Client: My starting design is a nanobody against an IrrE N-terminal-like domain-containing protein from Bacteroidales. How does it sit?

Target: MKIKWFESFPENPTNPARTDMQNGVIEINRQAYNLLPSHTKQFVIHHEMGHFVLKTLDECKADDYALSQMALKTKYSLRNHIDSVYLLARDDVKRKYHALMSVLTVMANLGDKEAIKLLQNR

Nanobody: QVQLQESGGGLVQAGGSLRLSCAASGYTSDILIMGWYRQAPGKEREFVAAINDGGSTKYADSVKGRFTISRDNAKNTVYLQMNSLKPEDTAVYYCAAVVFDPVVRWYWGQGTQVTVSS

Consultant: The structures and effects on binding are all computational judgments, not measurements. Numbering is sequential along each chain, not an antibody scheme.

The nanobody lies across a mostly helical face. In CDR1, L32 rests on target Y65 and S68. CDR2 gathers around target L72 and hydrogen-bonds to Q69. CDR3 stretches from target K61 to N109, while framework Y37 and F47 meet target N109 and L110.

Client: What does S56→T do in CDR2?

Consultant: Predicted binding improves. Serine only grazes target L72, whereas threonine settles against it, probably helped by its extra methyl group. This becomes the running best.

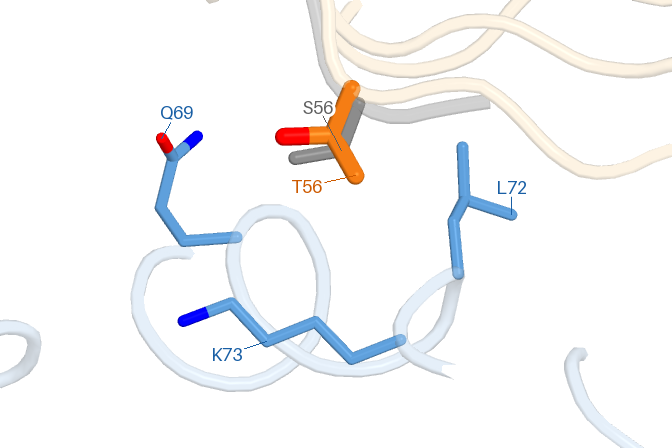
S56→T beside target Q69, L72 and K73, with the old side chain gray, the new one orange and target residues blue. Throughout, dashed lines are the polar contacts of just the one model drawn; the description keeps to bonds found in a majority of the models.

Client: And D30→N/F100→Y/V103→P?

Consultant: That is expected to be a much weaker binder. No reliable pose emerges to compare with the old one, where binder F100 lies against target D64, S68 and V106. No single substitution can be blamed, and the running best stands.

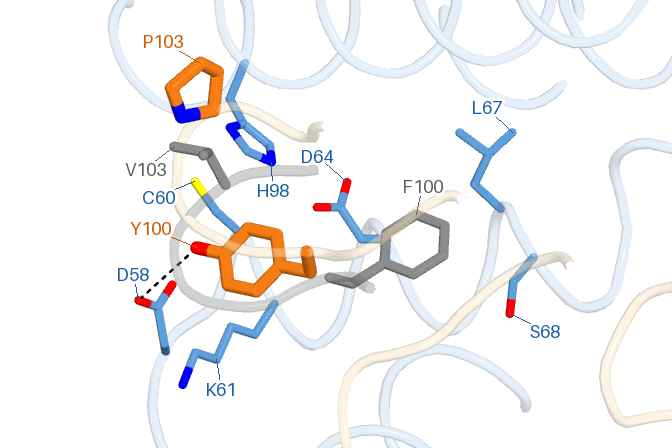
F100→Y and V103→P near target K61, D64 and H98.

Client: What about D30→N/F100→Y/R105→K?

Consultant: Predicted binding is reduced, so we keep none of it. Binder Y100 lies against target K61 and D64, leaving S68 and V106, and binder D101 loses its salt bridge to K61. Binder N30 only brushes that lysine and, being neutral, cannot replace the charge pairing, which may explain the loss. Neither residue at binder 105 makes steady contact.

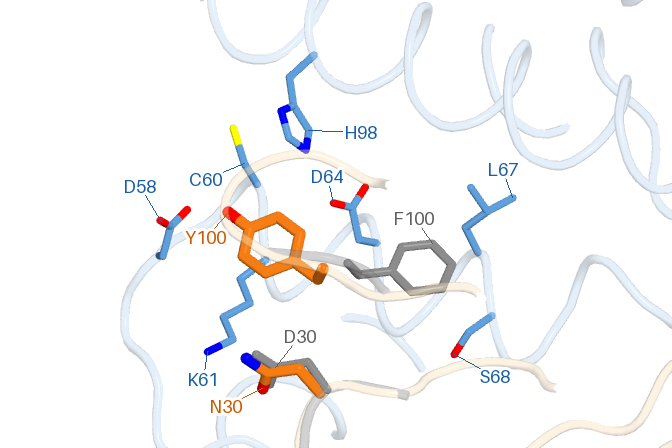
F100→Y and D30→N near target K61, D64 and S68.

Client: How does D53→N/V98→G/F100→Y fare?

Consultant: It is expected to be a stronger binder, and becomes the running best. Binder Y100 again displaces its contacts toward target K61, and the D101 bridge again goes, but now binder D30 pairs with that lysine. Binder L32 gains target D64, and binder N52 closes against Q69. These gains may outweigh binder 53 losing its hydrogen bond to Q69 and binder 98 its faint touch on target V106.

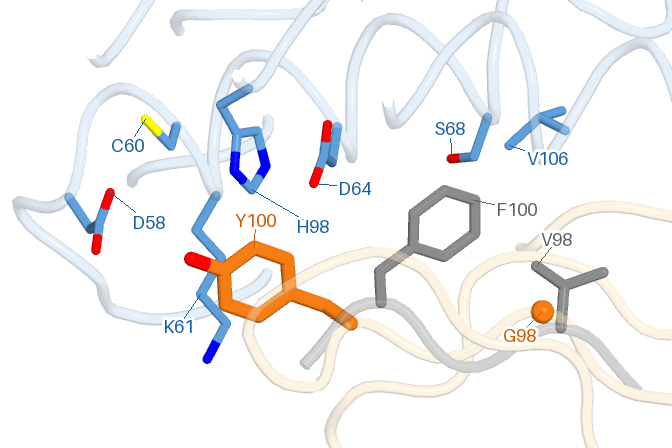
F100→Y and V98→G near target K61, D64 and V106.

Client: Next is L32→I/N53→S/G54→L.

Consultant: Predicted binding falls sharply, and the mutant is set aside. Binder S53 hydrogen-bonds to target Q69 and binder L54 leans on it, but binder 32 loses target D64 and Y65, keeping only S68. That loss is a plausible cause.

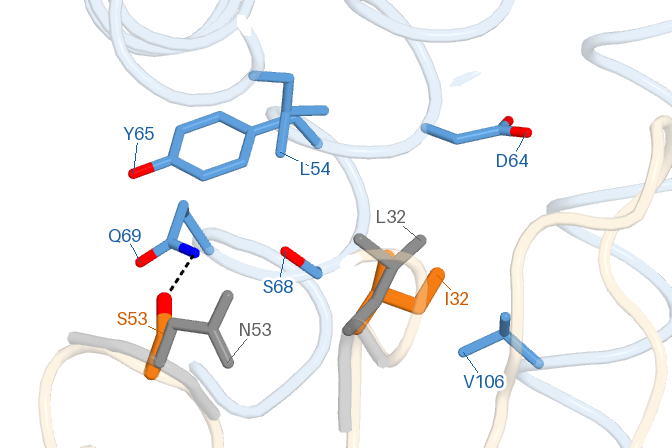
L32→I and N53→S near target D64, Y65, S68 and Q69.

Client: And L32→I alone?

Consultant: It too is expected to bind much more weakly, so this substitution suffices for a large loss. The same contacts disappear, and binder N52 stops resting against target Q69. Isoleucine is similarly hydrophobic but branches nearer the backbone, so leucine's shape seems to matter. Leucine stays.

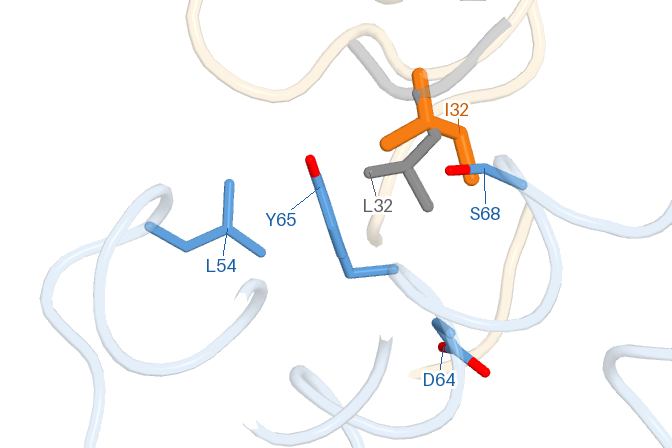
L32→I beside target D64, Y65 and S68.

Client: What happens with W106→Y in CDR3?

Consultant: Predicted binding is greatly reduced, with no dependable pose. Tryptophan covers target V106 and N109, and the smaller, more polar tyrosine presumably cannot replace that broad surface. We keep tryptophan.

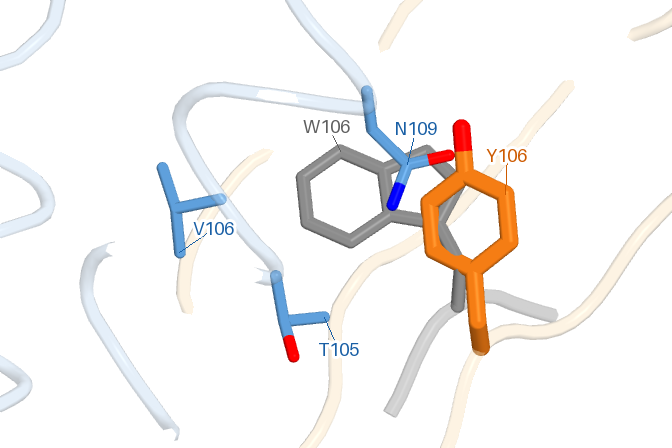
W106→Y laid onto the earlier design's pose, beside target T105, V106 and N109.

Client: How about S29→Y/L32→K/I51→T?

Consultant: Expect a far weaker binder, which we drop. Its placement is uncertain. Binder S29 and I51 only skim the target in the running best, so I suspect the lysine, which puts a charge where leucine fits against target Y65, though the substitutions aren't separated.

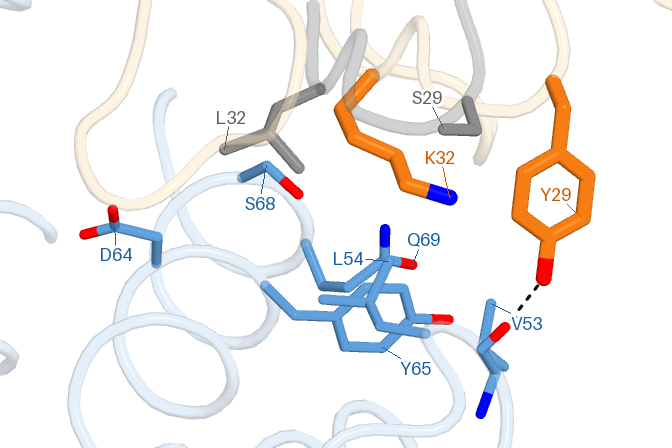
L32→K and S29→Y near target L54, D64 and Y65.

Client: What does V104→G do?

Consultant: It cuts predicted binding severely. Valine sits against target D64 and V106, whereas glycine only grazes L119 and R122 in a shifted pose. Binder L32 and I33 also leave target S68. The valine, which we retain, probably both fills space and steadies CDR3.

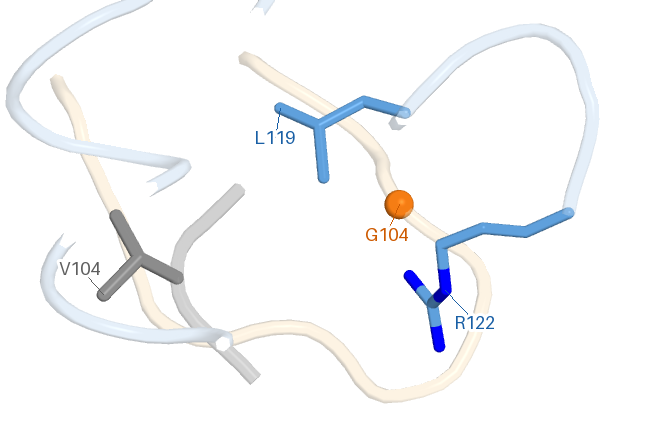
V104→G near target L119 and R122, with the old binder laid onto the new pose.

Client: And L32→Q/I51→R/T56→Q?

Consultant: This mutant is expected to be much weaker, and isn't kept. No convincing pose forms. It replaces both the leucine on target Y65 and the threonine on target L72 with polar glutamine, and either change, or the new arginine, could be responsible.

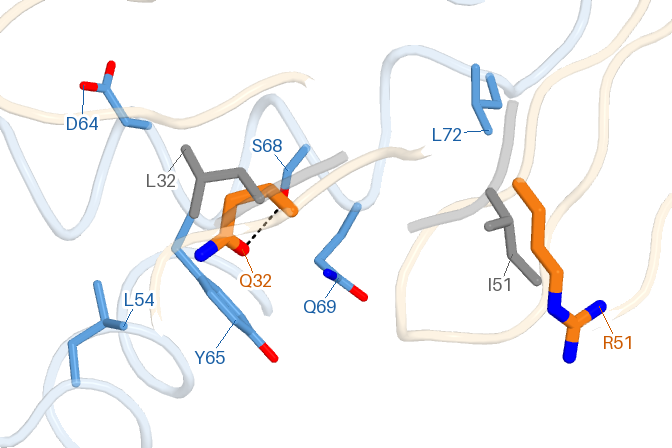
L32→Q and I51→R near target Y65, S68 and L72.

Client: What about the reversion Y100→F?

Consultant: Predicted binding is essentially unchanged, so tyrosine stays. Phenylalanine returns to target D64, S68 and V106, and binder D101 takes over the K61 salt bridge from binder D30. The two arrangements appear comparable, suggesting that the earlier gain owes more to D53→N or V98→G.

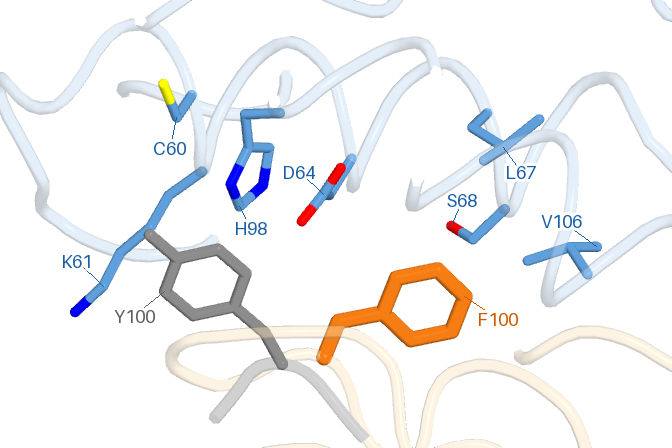
Y100→F near target K61, D64, S68 and V106.

Client: How does K58→W do in CDR2?

Consultant: Predicted binding drops steeply, and no trustworthy pose remains. Lysine lies against target L72, presumably using its flexible hydrocarbon stem, and a bulky ring may not fit there. The running best keeps lysine.

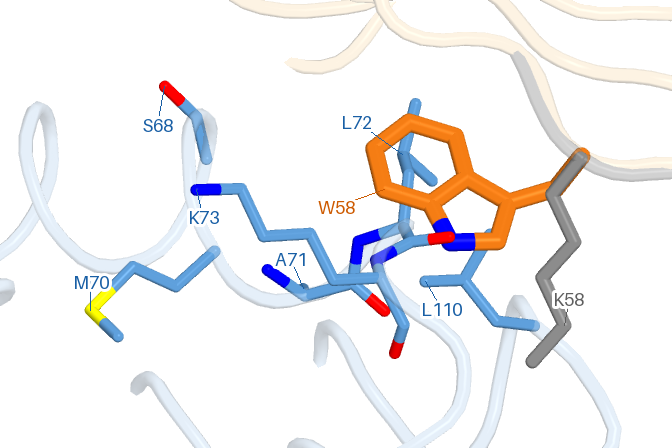
K58→W laid onto the earlier design's pose, near target A71, L72 and K73.

Client: And A50→L/G54→Q/P102→Q?

Consultant: We should expect a much weaker binder, so it is dropped. Binder A50 already touches target L72, and leucine might crowd it. Replacing glycine and proline could also reshape the loops, and without a reliable pose I can't distinguish these explanations.

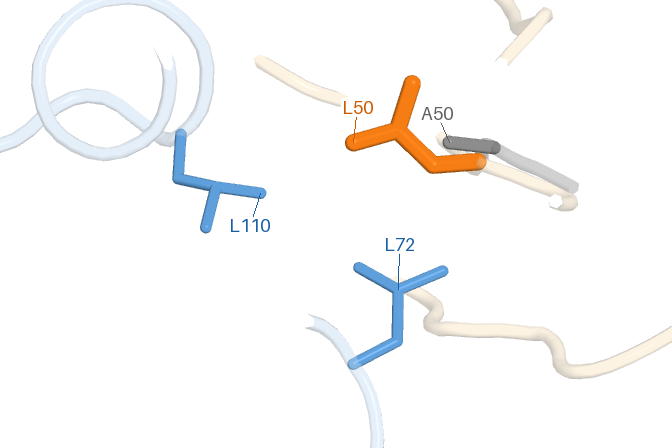
A50→L beside target L72 and L110.

Client: What about D30→N/N53→T/V103→P?

Consultant: Predicted binding is improved, making this the running best. Binder N30 trades the salt bridge to target K61 for a hydrogen bond, and binder T53 gains one to Q69. Binder P103 extends valine's contact with target H98 to M101 and S102, perhaps by fixing the loop's shape. Binder Y100 now hydrogen-bonds to target D58, and the binder V104 backbone to S102.

The credit can't be divided. Binder N30, Y100 and P103 also occur together in an earlier mutant with far weaker predicted binding, so their surroundings seem decisive.

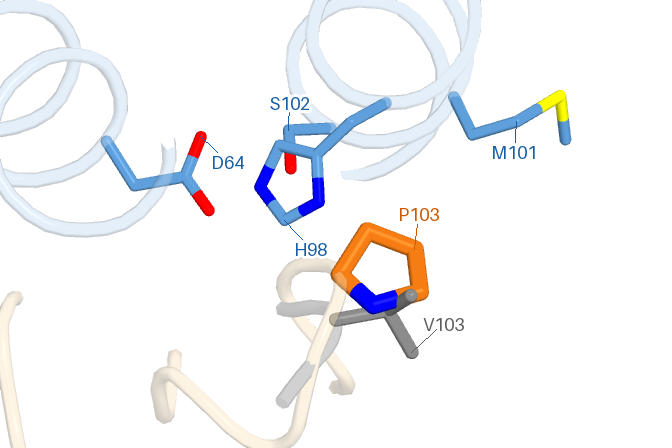
V103→P beside target H98, M101 and S102.

Client: How does T53→N/G54→N/K58→V compare?

Consultant: Predicted binding is much reduced, leaving the running best in place. The pose is unresolved. Binder T53's hydrogen bond to target Q69 and binder K58's contact with L72 are both at stake. Asparagine at 53 serves in an earlier running best, so I lean toward the other substitutions as causes.

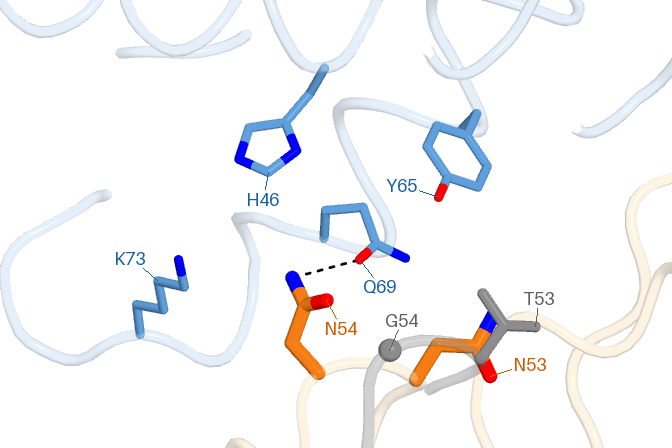
T53→N and G54→N near target Y65, Q69 and K73.

Client: And I33→L/N52→V/T57→H?

Consultant: It is expected to be a weaker binder and isn't adopted. Binder 33 still meets target S68, and binder 57 still skims L72. Binder V52 keeps L72 but lacks asparagine's hydrogen bonds to the target backbone at S68 and Q69, the likeliest cause. Binder T53 also loses its bond to Q69.

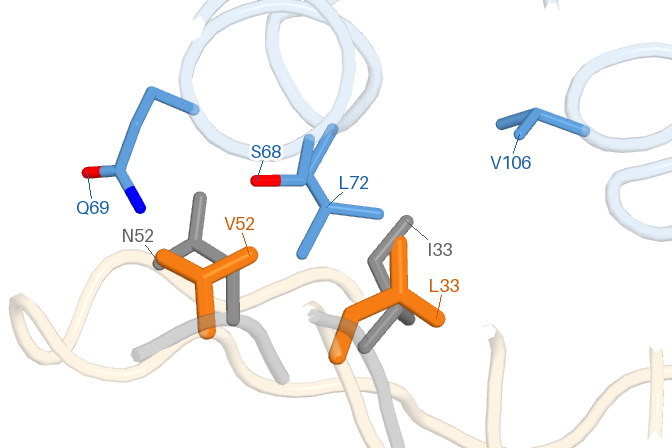
N52→V and I33→L near target S68, Q69 and L72.

Client: Which design comes out best overall?

Consultant: The one carrying D30→N/D53→T/S56→T/V98→G/F100→Y/V103→P. It is expected to be a much stronger binder than the start, with a confidently modelled interface.

Its sequence: QVQLQESGGGLVQAGGSLRLSCAASGYTSNILIMGWYRQAPGKEREFVAAINTGGTTKYADSVKGRFTISRDNAKNTVYLQMNSLKPEDTAVYYCAAGVYDPPVRWYWGQGTQVTVSS

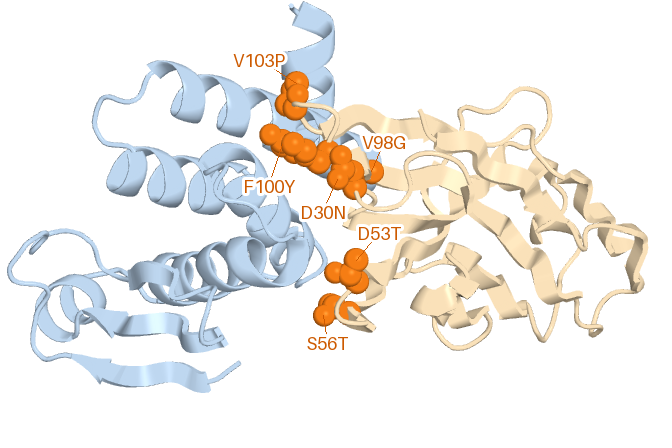
The final complex, with the target pale blue, the binder pale orange and side chains that differ from the start as orange spheres.

Client: So what does this target want from a binder?

Consultant: The predictions favor leucine at binder 32 against target D64, Y65 and S68, valine at 104 against D64 and V106, and tryptophan at 106 over V106 and N109. Framework Y37 and F47 hold target N109 and L110, though neither is varied here.

Around target L72, they favor compact A50 and T56 and flexible K58 on the binder, with N52 bonding to the target backbone. Either phenylalanine or tyrosine can serve at binder 100. As a set, they favor binder N30 bonding to target K61, T53 bonding to Q69, and P103 against H98, M101 and S102.

They argue against isoleucine at binder 32, and less directly against polar residues there. They also disfavor shrinking binder 104 or 106, adding bulk beside target L72, and probably losing the amide at binder 52.